Student: One alanine of the target, a bacterial arsenate reductase, touches two of the minibinder's aromatic rings and forms a backbone hydrogen bond as well.

The target sequence: MAVNQEEGQRMVSDITSLRPKGRQPRGVVTLYHNPDCSTSRRALALIEASGEVPVVIEYLKTPPSSSRLKSLAREMGIPVRGLLRKKETVYAEHDLDDPKWSDDDLLGFVVQYPRLLERPIVETPNGARICRPAELVLDLLTYMNP

The starting binder: DEILEYFKKEIEELREILKNPKNFEKAIKLYKKMQKEVEKELPDDEEKRRRSNRLLFQILVKEIIENSQ

Predicted complex (target, then binder):
């Protein structure tokens, strides 16, 4: 019990306390990542270059919930349809451009077909963005590094 | 600043590499080498190490923005 909690706390706390301190933001950086996507790998490289250790979500293996995706779209200030990759075969197969599809319908398609999710998505305390090109992540990271 | 002078050649190389956006991975590799050198050269001075890494990141960001459009 005590060793287990202290061990877990020690691992997380030790890593966190070894990070540089000062005026840098201490918020969480989350990356919705596809390791097979070069843009996604570039975004990860830039996050790591900034000194941040991101929470990496491989959304093809661990798909976000529809409520989480809805929150991301709202945070980005884009319509839900903007989360979807129009290049995916399933997009055309289901005619997802058709305005008959509600936001909830589109989110259901993303949950069922996670490859529909545009990537990379980066979320920091300063906002969320689809980072295509990957360099757009720098806007979210520059405010974390004075 | 000591770090800017120490890495003067590498910073110039980074700038040249980033003139072609296709060389992104090469630029990151050079940048990581510079980070490792900071850790190696400043093992006992956490504050100076932190400031140096922050400056290197600011340089990387500046060069990416100026060259990548």
């Amino acid at each position: 019990m005590a060793v287990n909690q202290e061990e877990g706390q020690r691992m997380v706390s030790d890593i966190t306390s070894l990070r540089p301190k000062g005026r840098q933001p201490r918020g969480v950086v989350t990356l919705y990542h596809n390791p097979d996507c070069s843009t996604s790998r570039r975004a990860l490289a830039l996050i790591e270059a900034s000194g941040e250790v991101p929470v990496v979500i491989e959304y093809l293996k661990t798909p976000p919930s529809s409520s989480r995706l809805k929150s991301l779209a709202r945070e980005m200030g884009i319509p839900v349809r903007g989360l979807l990759r129009k290049k995916e075969t399933v997009y055309a197969e289901h005619d997802l451009d058709d305005p008959k599809w509600s936001d909830d319908d589109l989110l259901g398609f993303v949950v069922q077909y996670p490859r529909l999710l545009e990537r990379p998505i980066v979320e920091t305390p300063n906002g969320a963005r689809i980072c295509r090109p990957a360099e757009l992540v720098l806007d979210l990271l520059t405010y974390m590094n004075p | 600043d000591e770090i800017l002078e120490y890495f003067k050649k590498e910073i110039e190389e980074l700038r040249e590499i980033l003139k072609n956006p296709k060389n992104f991975e090469k630029a990151i590799k050079l940048y990581k080498k510079m980070q490792k050198e900071v850790e190696k050269e400043l093992p006992d001075d956490e504050e100076k190490r932190r400031r140096s890494n922050r400056l290197l990141f600011q340089i990387l960001v500046k060069e990416i923005i100026e060259n990548s459009q």

What surrounds that alanine?

Tutor: That is A49, in a mostly helical site. From the binder's second helix, Y31 makes that hydrogen bond, F24 lies against target R42 and L46, and I28 meets A45. From the third, F57 covers A49 and S50, V61 touches L138, and I64 touches E135 and L138. Every structure and every effect on binding here is computed rather than measured.

Student: What does the binder mutation R54A do?

Tutor: The modelled interaction is about as strong as before. R54, on the third helix, only grazes target P146, and alanine has no lasting contact. The pose shifts, but the arginine appears dispensable.

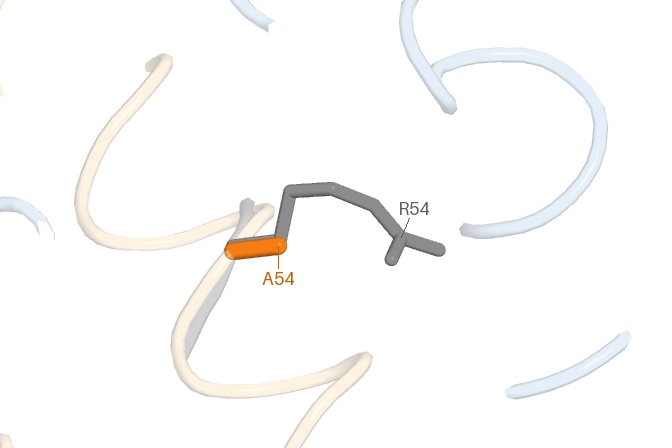
R54A with no target residue close enough to draw; close-ups show old side chains in gray, new ones in orange and target residues in blue. Each close-up shows one of several predicted models, with close polar atoms joined by dashes; a bond that most other predictions lack is treated as absent in the text.

Student: And F57T?

Tutor: It is predicted to destabilize the complex severely. No reliable pose emerges, probably because small, polar threonine cannot cover target A49 and S50 as the ring does.

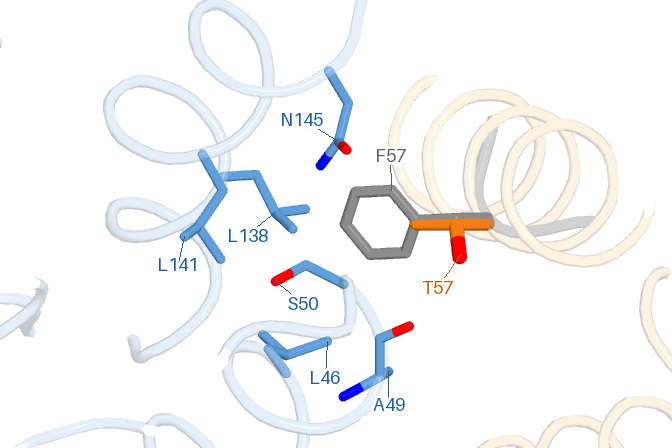
F57T laid onto the earlier pose, with target L46, A49, S50 and L138.

Student: How does Y31I fare?

Tutor: It underperforms in silico. Isoleucine cannot make tyrosine's hydrogen bond and hardly reaches target A49. In the shifted pose, binder K32 gains a salt bridge to target E48, evidently too little to compensate.

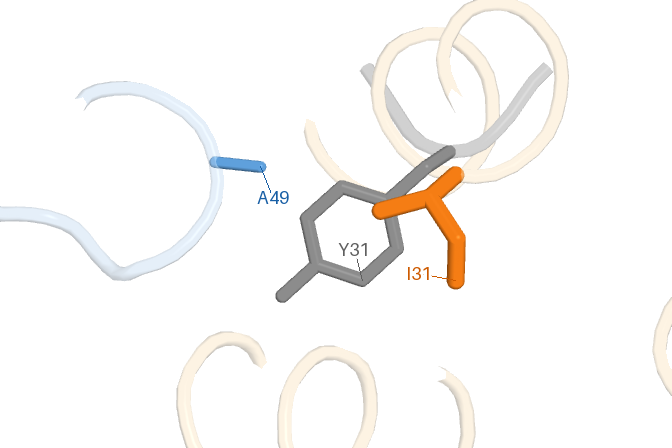
Y31I beside target A49.

Student: What about F24Y?

Tutor: Expected affinity drops sharply, and the binder cannot be placed with confidence. Only a hydroxyl is added, so the spot against target R42 and L46 may lack room for it.

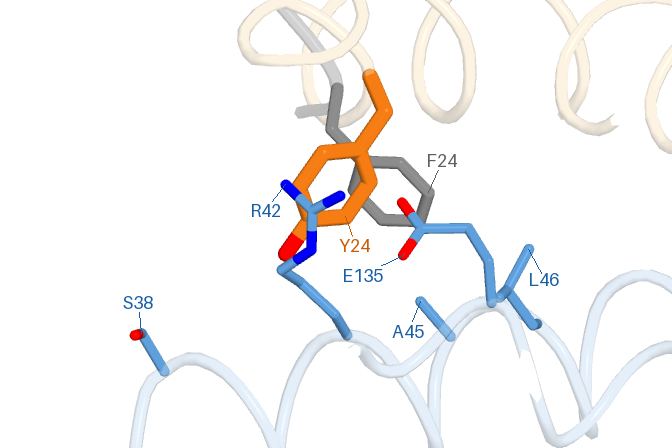
F24Y laid onto the earlier pose, with target R42, A45, L46 and E135.

Student: Does R50K change anything?

Tutor: Predicted affinity is essentially level. Binder R50, on the third helix, merely brushes target P20, K21 and G22. Lysine keeps the charge but finds no steady partner as the pose moves.

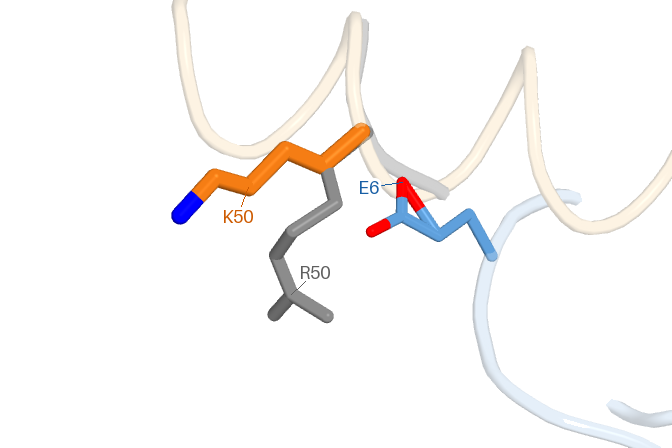
R50K near target E6, with the old binder laid onto the new pose.

Student: And Y31L?

Tutor: The modelled interaction gets weaker, with no dependable pose. Like isoleucine, leucine offers neither a ring nor a hydrogen-bond donor to target A49, which may explain both results.

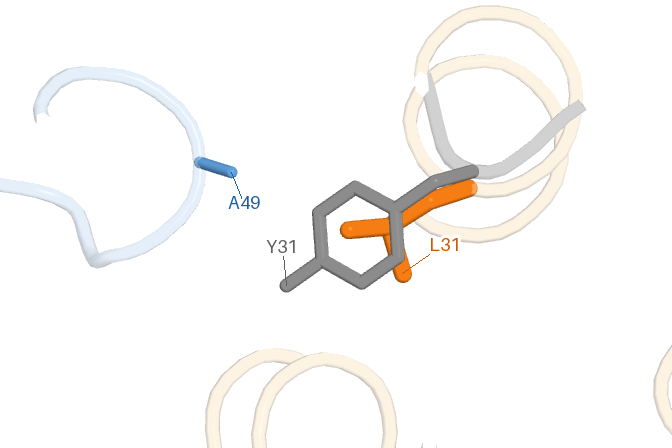
Y31L laid onto the earlier pose, beside target A49.

Student: What happens with I28F?

Tutor: This mutant badly underperforms in silico and yields no trustworthy pose. Isoleucine rests on target A45, and a bulkier ring plausibly holds the helices apart.

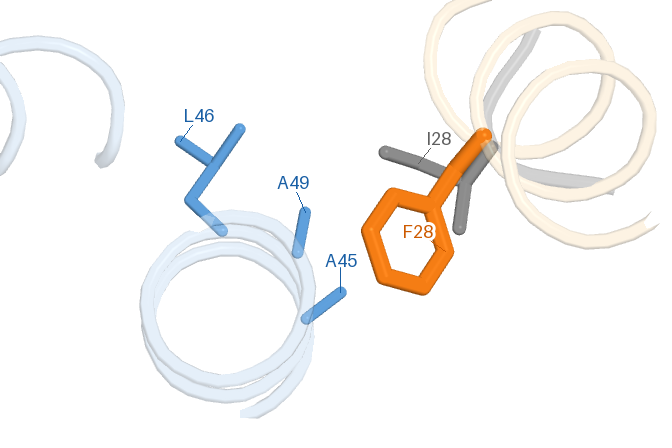
I28F laid onto the earlier pose, with target A45, L46 and A49.

Student: How about L55K?

Tutor: It is predicted to stabilize the complex, and becomes the incumbent, the design that subsequent mutants build on and are compared with. The pose shifts, but neither side chain at this third-helix position holds a steady target contact, so the contacts leave the gain unexplained.

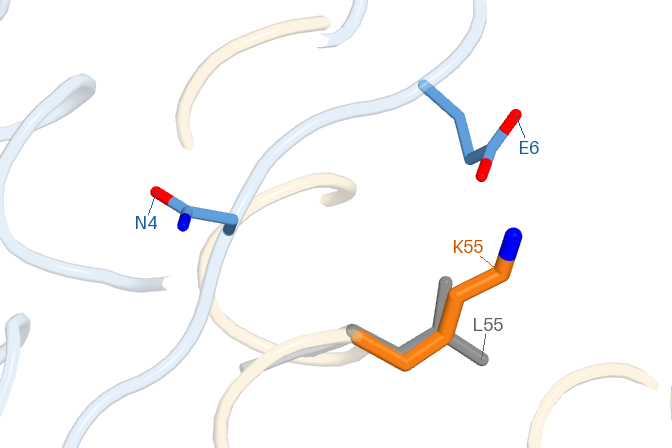
L55K near target N4 and E6, with the old binder laid onto the new pose.

Student: What of K32N/R49N/R54Y/K62D together?

Tutor: They are expected to reduce affinity greatly, and no convincing pose remains. In the incumbent, K32 skims target E48, R54 rests on N145 and P146, and R49 and K62 have no steady partners. Losing so much positive charge may hurt near an acidic patch, but no single mutation can be blamed.

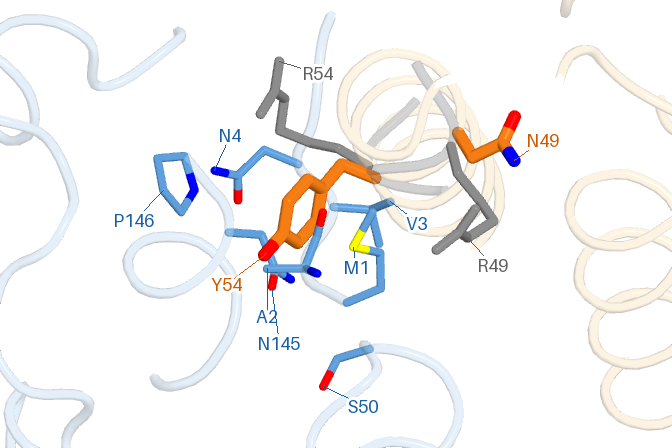
R54Y and R49N laid onto the earlier pose, with target residues including S50, N145 and P146.

Student: And I65R?

Tutor: It outperforms the incumbent in silico and replaces it. Isoleucine here on the third helix has no lasting target contact, whereas arginine, in a shifted pose, forms a salt bridge with target D139. Its length and positive charge probably account for the gain.

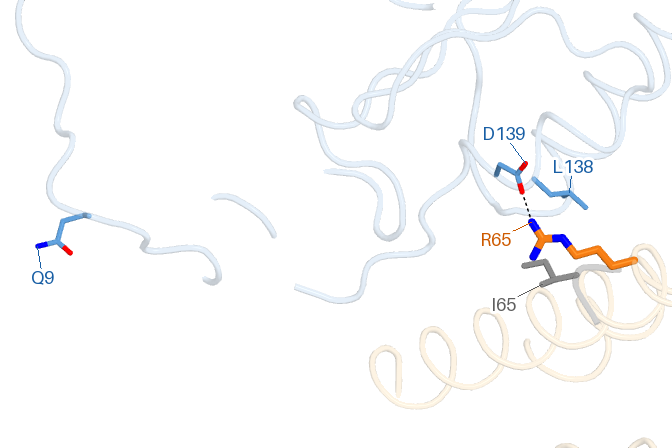
I65R with target Q9, L138 and D139.

Student: What does E46Q do?

Tutor: The predicted stability of the complex hardly changes. Neither glutamate nor glutamine at this third-helix position engages the target steadily, so the charge seems unimportant.

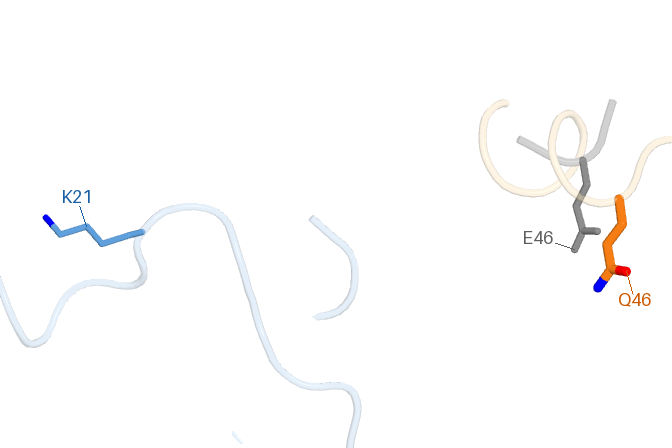
E46Q near target K21.

Student: How does F24W compare?

Tutor: The modelled interaction gets much weaker. Tryptophan still touches target R42 and L46 but loses A45, which phenylalanine reaches in the incumbent. The pose shifts, and binder I64 comes off target L138. As with tyrosine, a larger ring seems to fit poorly.

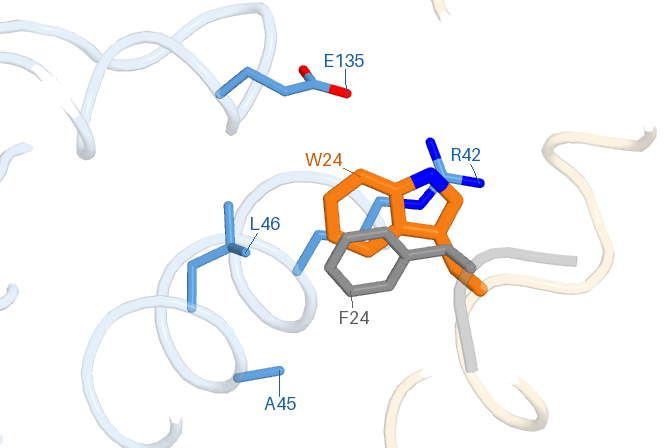
F24W with target R42, A45, L46 and E135.

Student: What about Y31L on the current incumbent?

Tutor: Here it is predicted to destabilize the complex greatly. Leucine loses the hydrogen bond and scarcely touches target A49. As the binder shifts, its F24 trades target A45 for E135, and its P21 loses a backbone hydrogen bond to R42. New salt bridges, from binder E25 to target R42 and binder K32 to target E48, do not make up the difference.

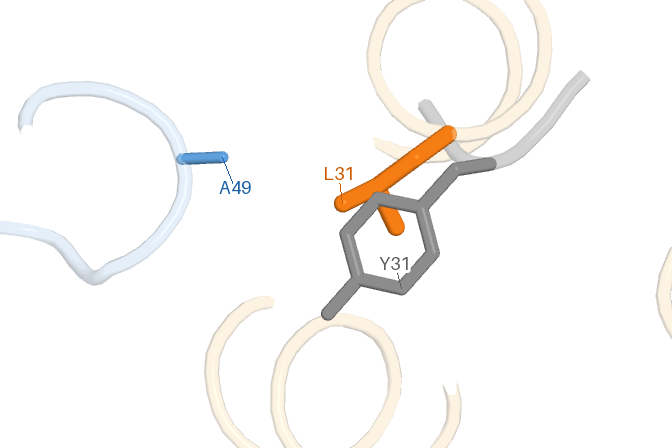
Y31L next to target A49.

Student: And F57T in this background?

Tutor: Expected affinity again falls steeply, without a credible pose. F57 now spans target A49, S50, L138 and L141, linking separate stretches of the chain, and threonine is presumably too short for that.

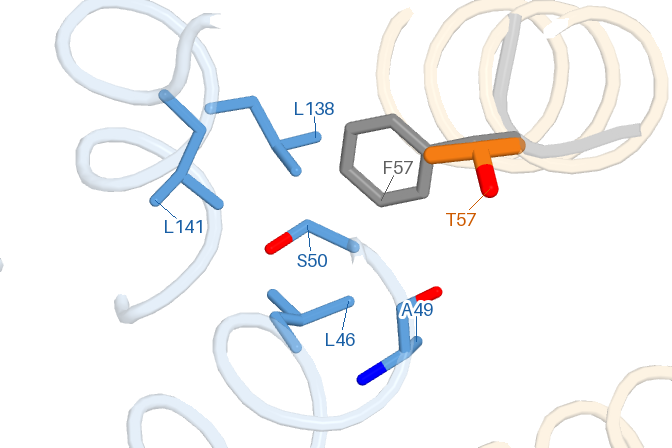
F57T laid onto the earlier pose, with target A49, S50, L138 and L141.

Student: What comes of F24Q/I28Y/Q35V/R54F?

Tutor: The combination falls far below the incumbent in silico, and its pose is uncertain. It removes the F24 ring, puts a bulky residue where I28 meets target A45, and takes away the side chain of Q35, on the second helix, which now hydrogen-bonds to the target's A49 backbone. R54 has no steady contact to lose. The individual effects cannot be separated.

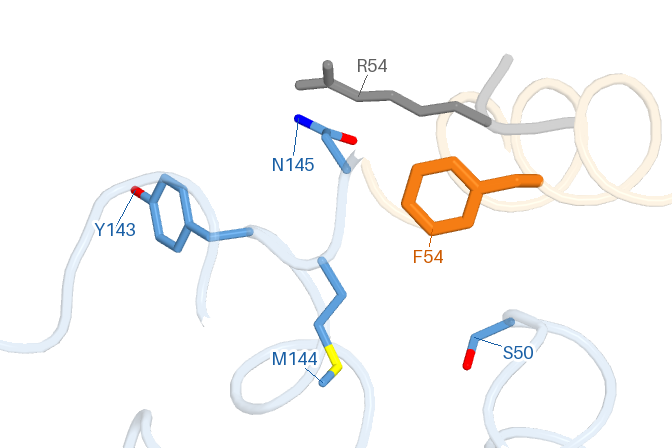
R54F with target S50, Y143, M144 and N145.

Student: How does F57M do?

Tutor: It is expected to reduce affinity by a wide margin. Methionine keeps target A49 and S50 but misses L138 and L141. The pose shifts, breaking Y31's hydrogen bond and pulling F24 off target A45 and I64 off L138. Hydrophobicity alone seems insufficient without the ring's breadth.

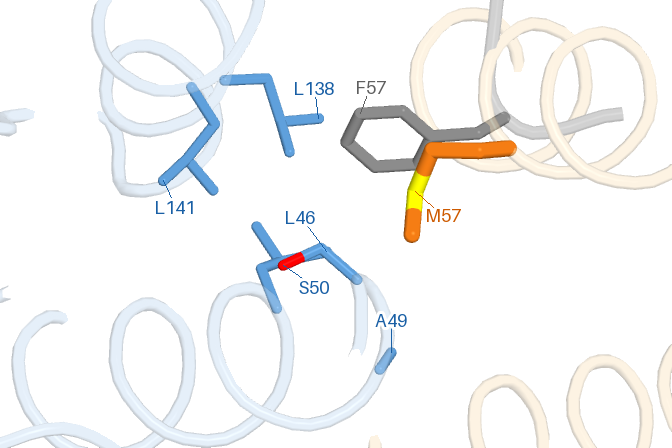
F57M with target A49, S50, L138 and L141.

Student: And Y31H/V61A/I64V/S68A?

Tutor: The modelled interaction gets stronger, making this mutant the incumbent. Histidine preserves both the packing on target A49 and the backbone hydrogen bond. The smaller A61 and V64 still touch target L138, with V64 also on E135. A68 sits against E135, which serine only grazed. Binder R65 now also leans on L138, although P21 loses its hydrogen bond to target R42. Smaller side chains may let the third helix settle closer, but the credit belongs to the whole set.

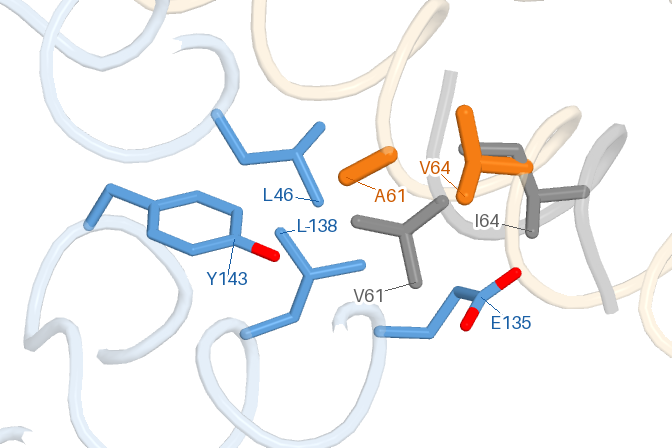
I64V and V61A with target L46, E135, L138 and Y143.

Student: Which design is best overall?

Tutor: That one, carrying Y31H/L55K/V61A/I64V/I65R/S68A. It far outperforms the starting binder in silico, and its interface is predicted with confidence.

Its sequence: DEILEYFKKEIEELREILKNPKNFEKAIKLHKKMQKEVEKELPDDEEKRRRSNRKLFQILAKEVRENAQ

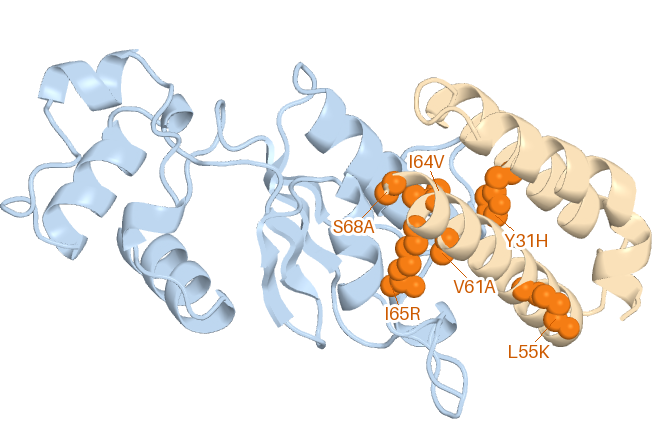
The final complex, with the target pale blue, the binder pale orange and side chains that differ from the start as orange spheres.

Student: So what does this target want from a binder?

Tutor: The predictions favor phenylalanine at binder position 24, against target R42, A45 and L46, and at 57, bridging A49 and S50 to L138 and L141. Position 28 suits isoleucine over A45. Position 31 does best with a ring that can hydrogen-bond to the A49 backbone, either tyrosine or histidine, with Q35 bonding there too.

Along the third helix, they favor arginine at 65 to pair with target D139 and, as a group, small nonpolar residues at 61, 64 and 68 against L138 and E135. Lysine at 55 is favored for reasons that remain unclear.

They argue against larger rings at 24, a ring at 28, aliphatic side chains at 31, and threonine or methionine at 57. In these models, salt bridges gained at the edge do not repay the loss of the hydrogen bond and packing at target A49.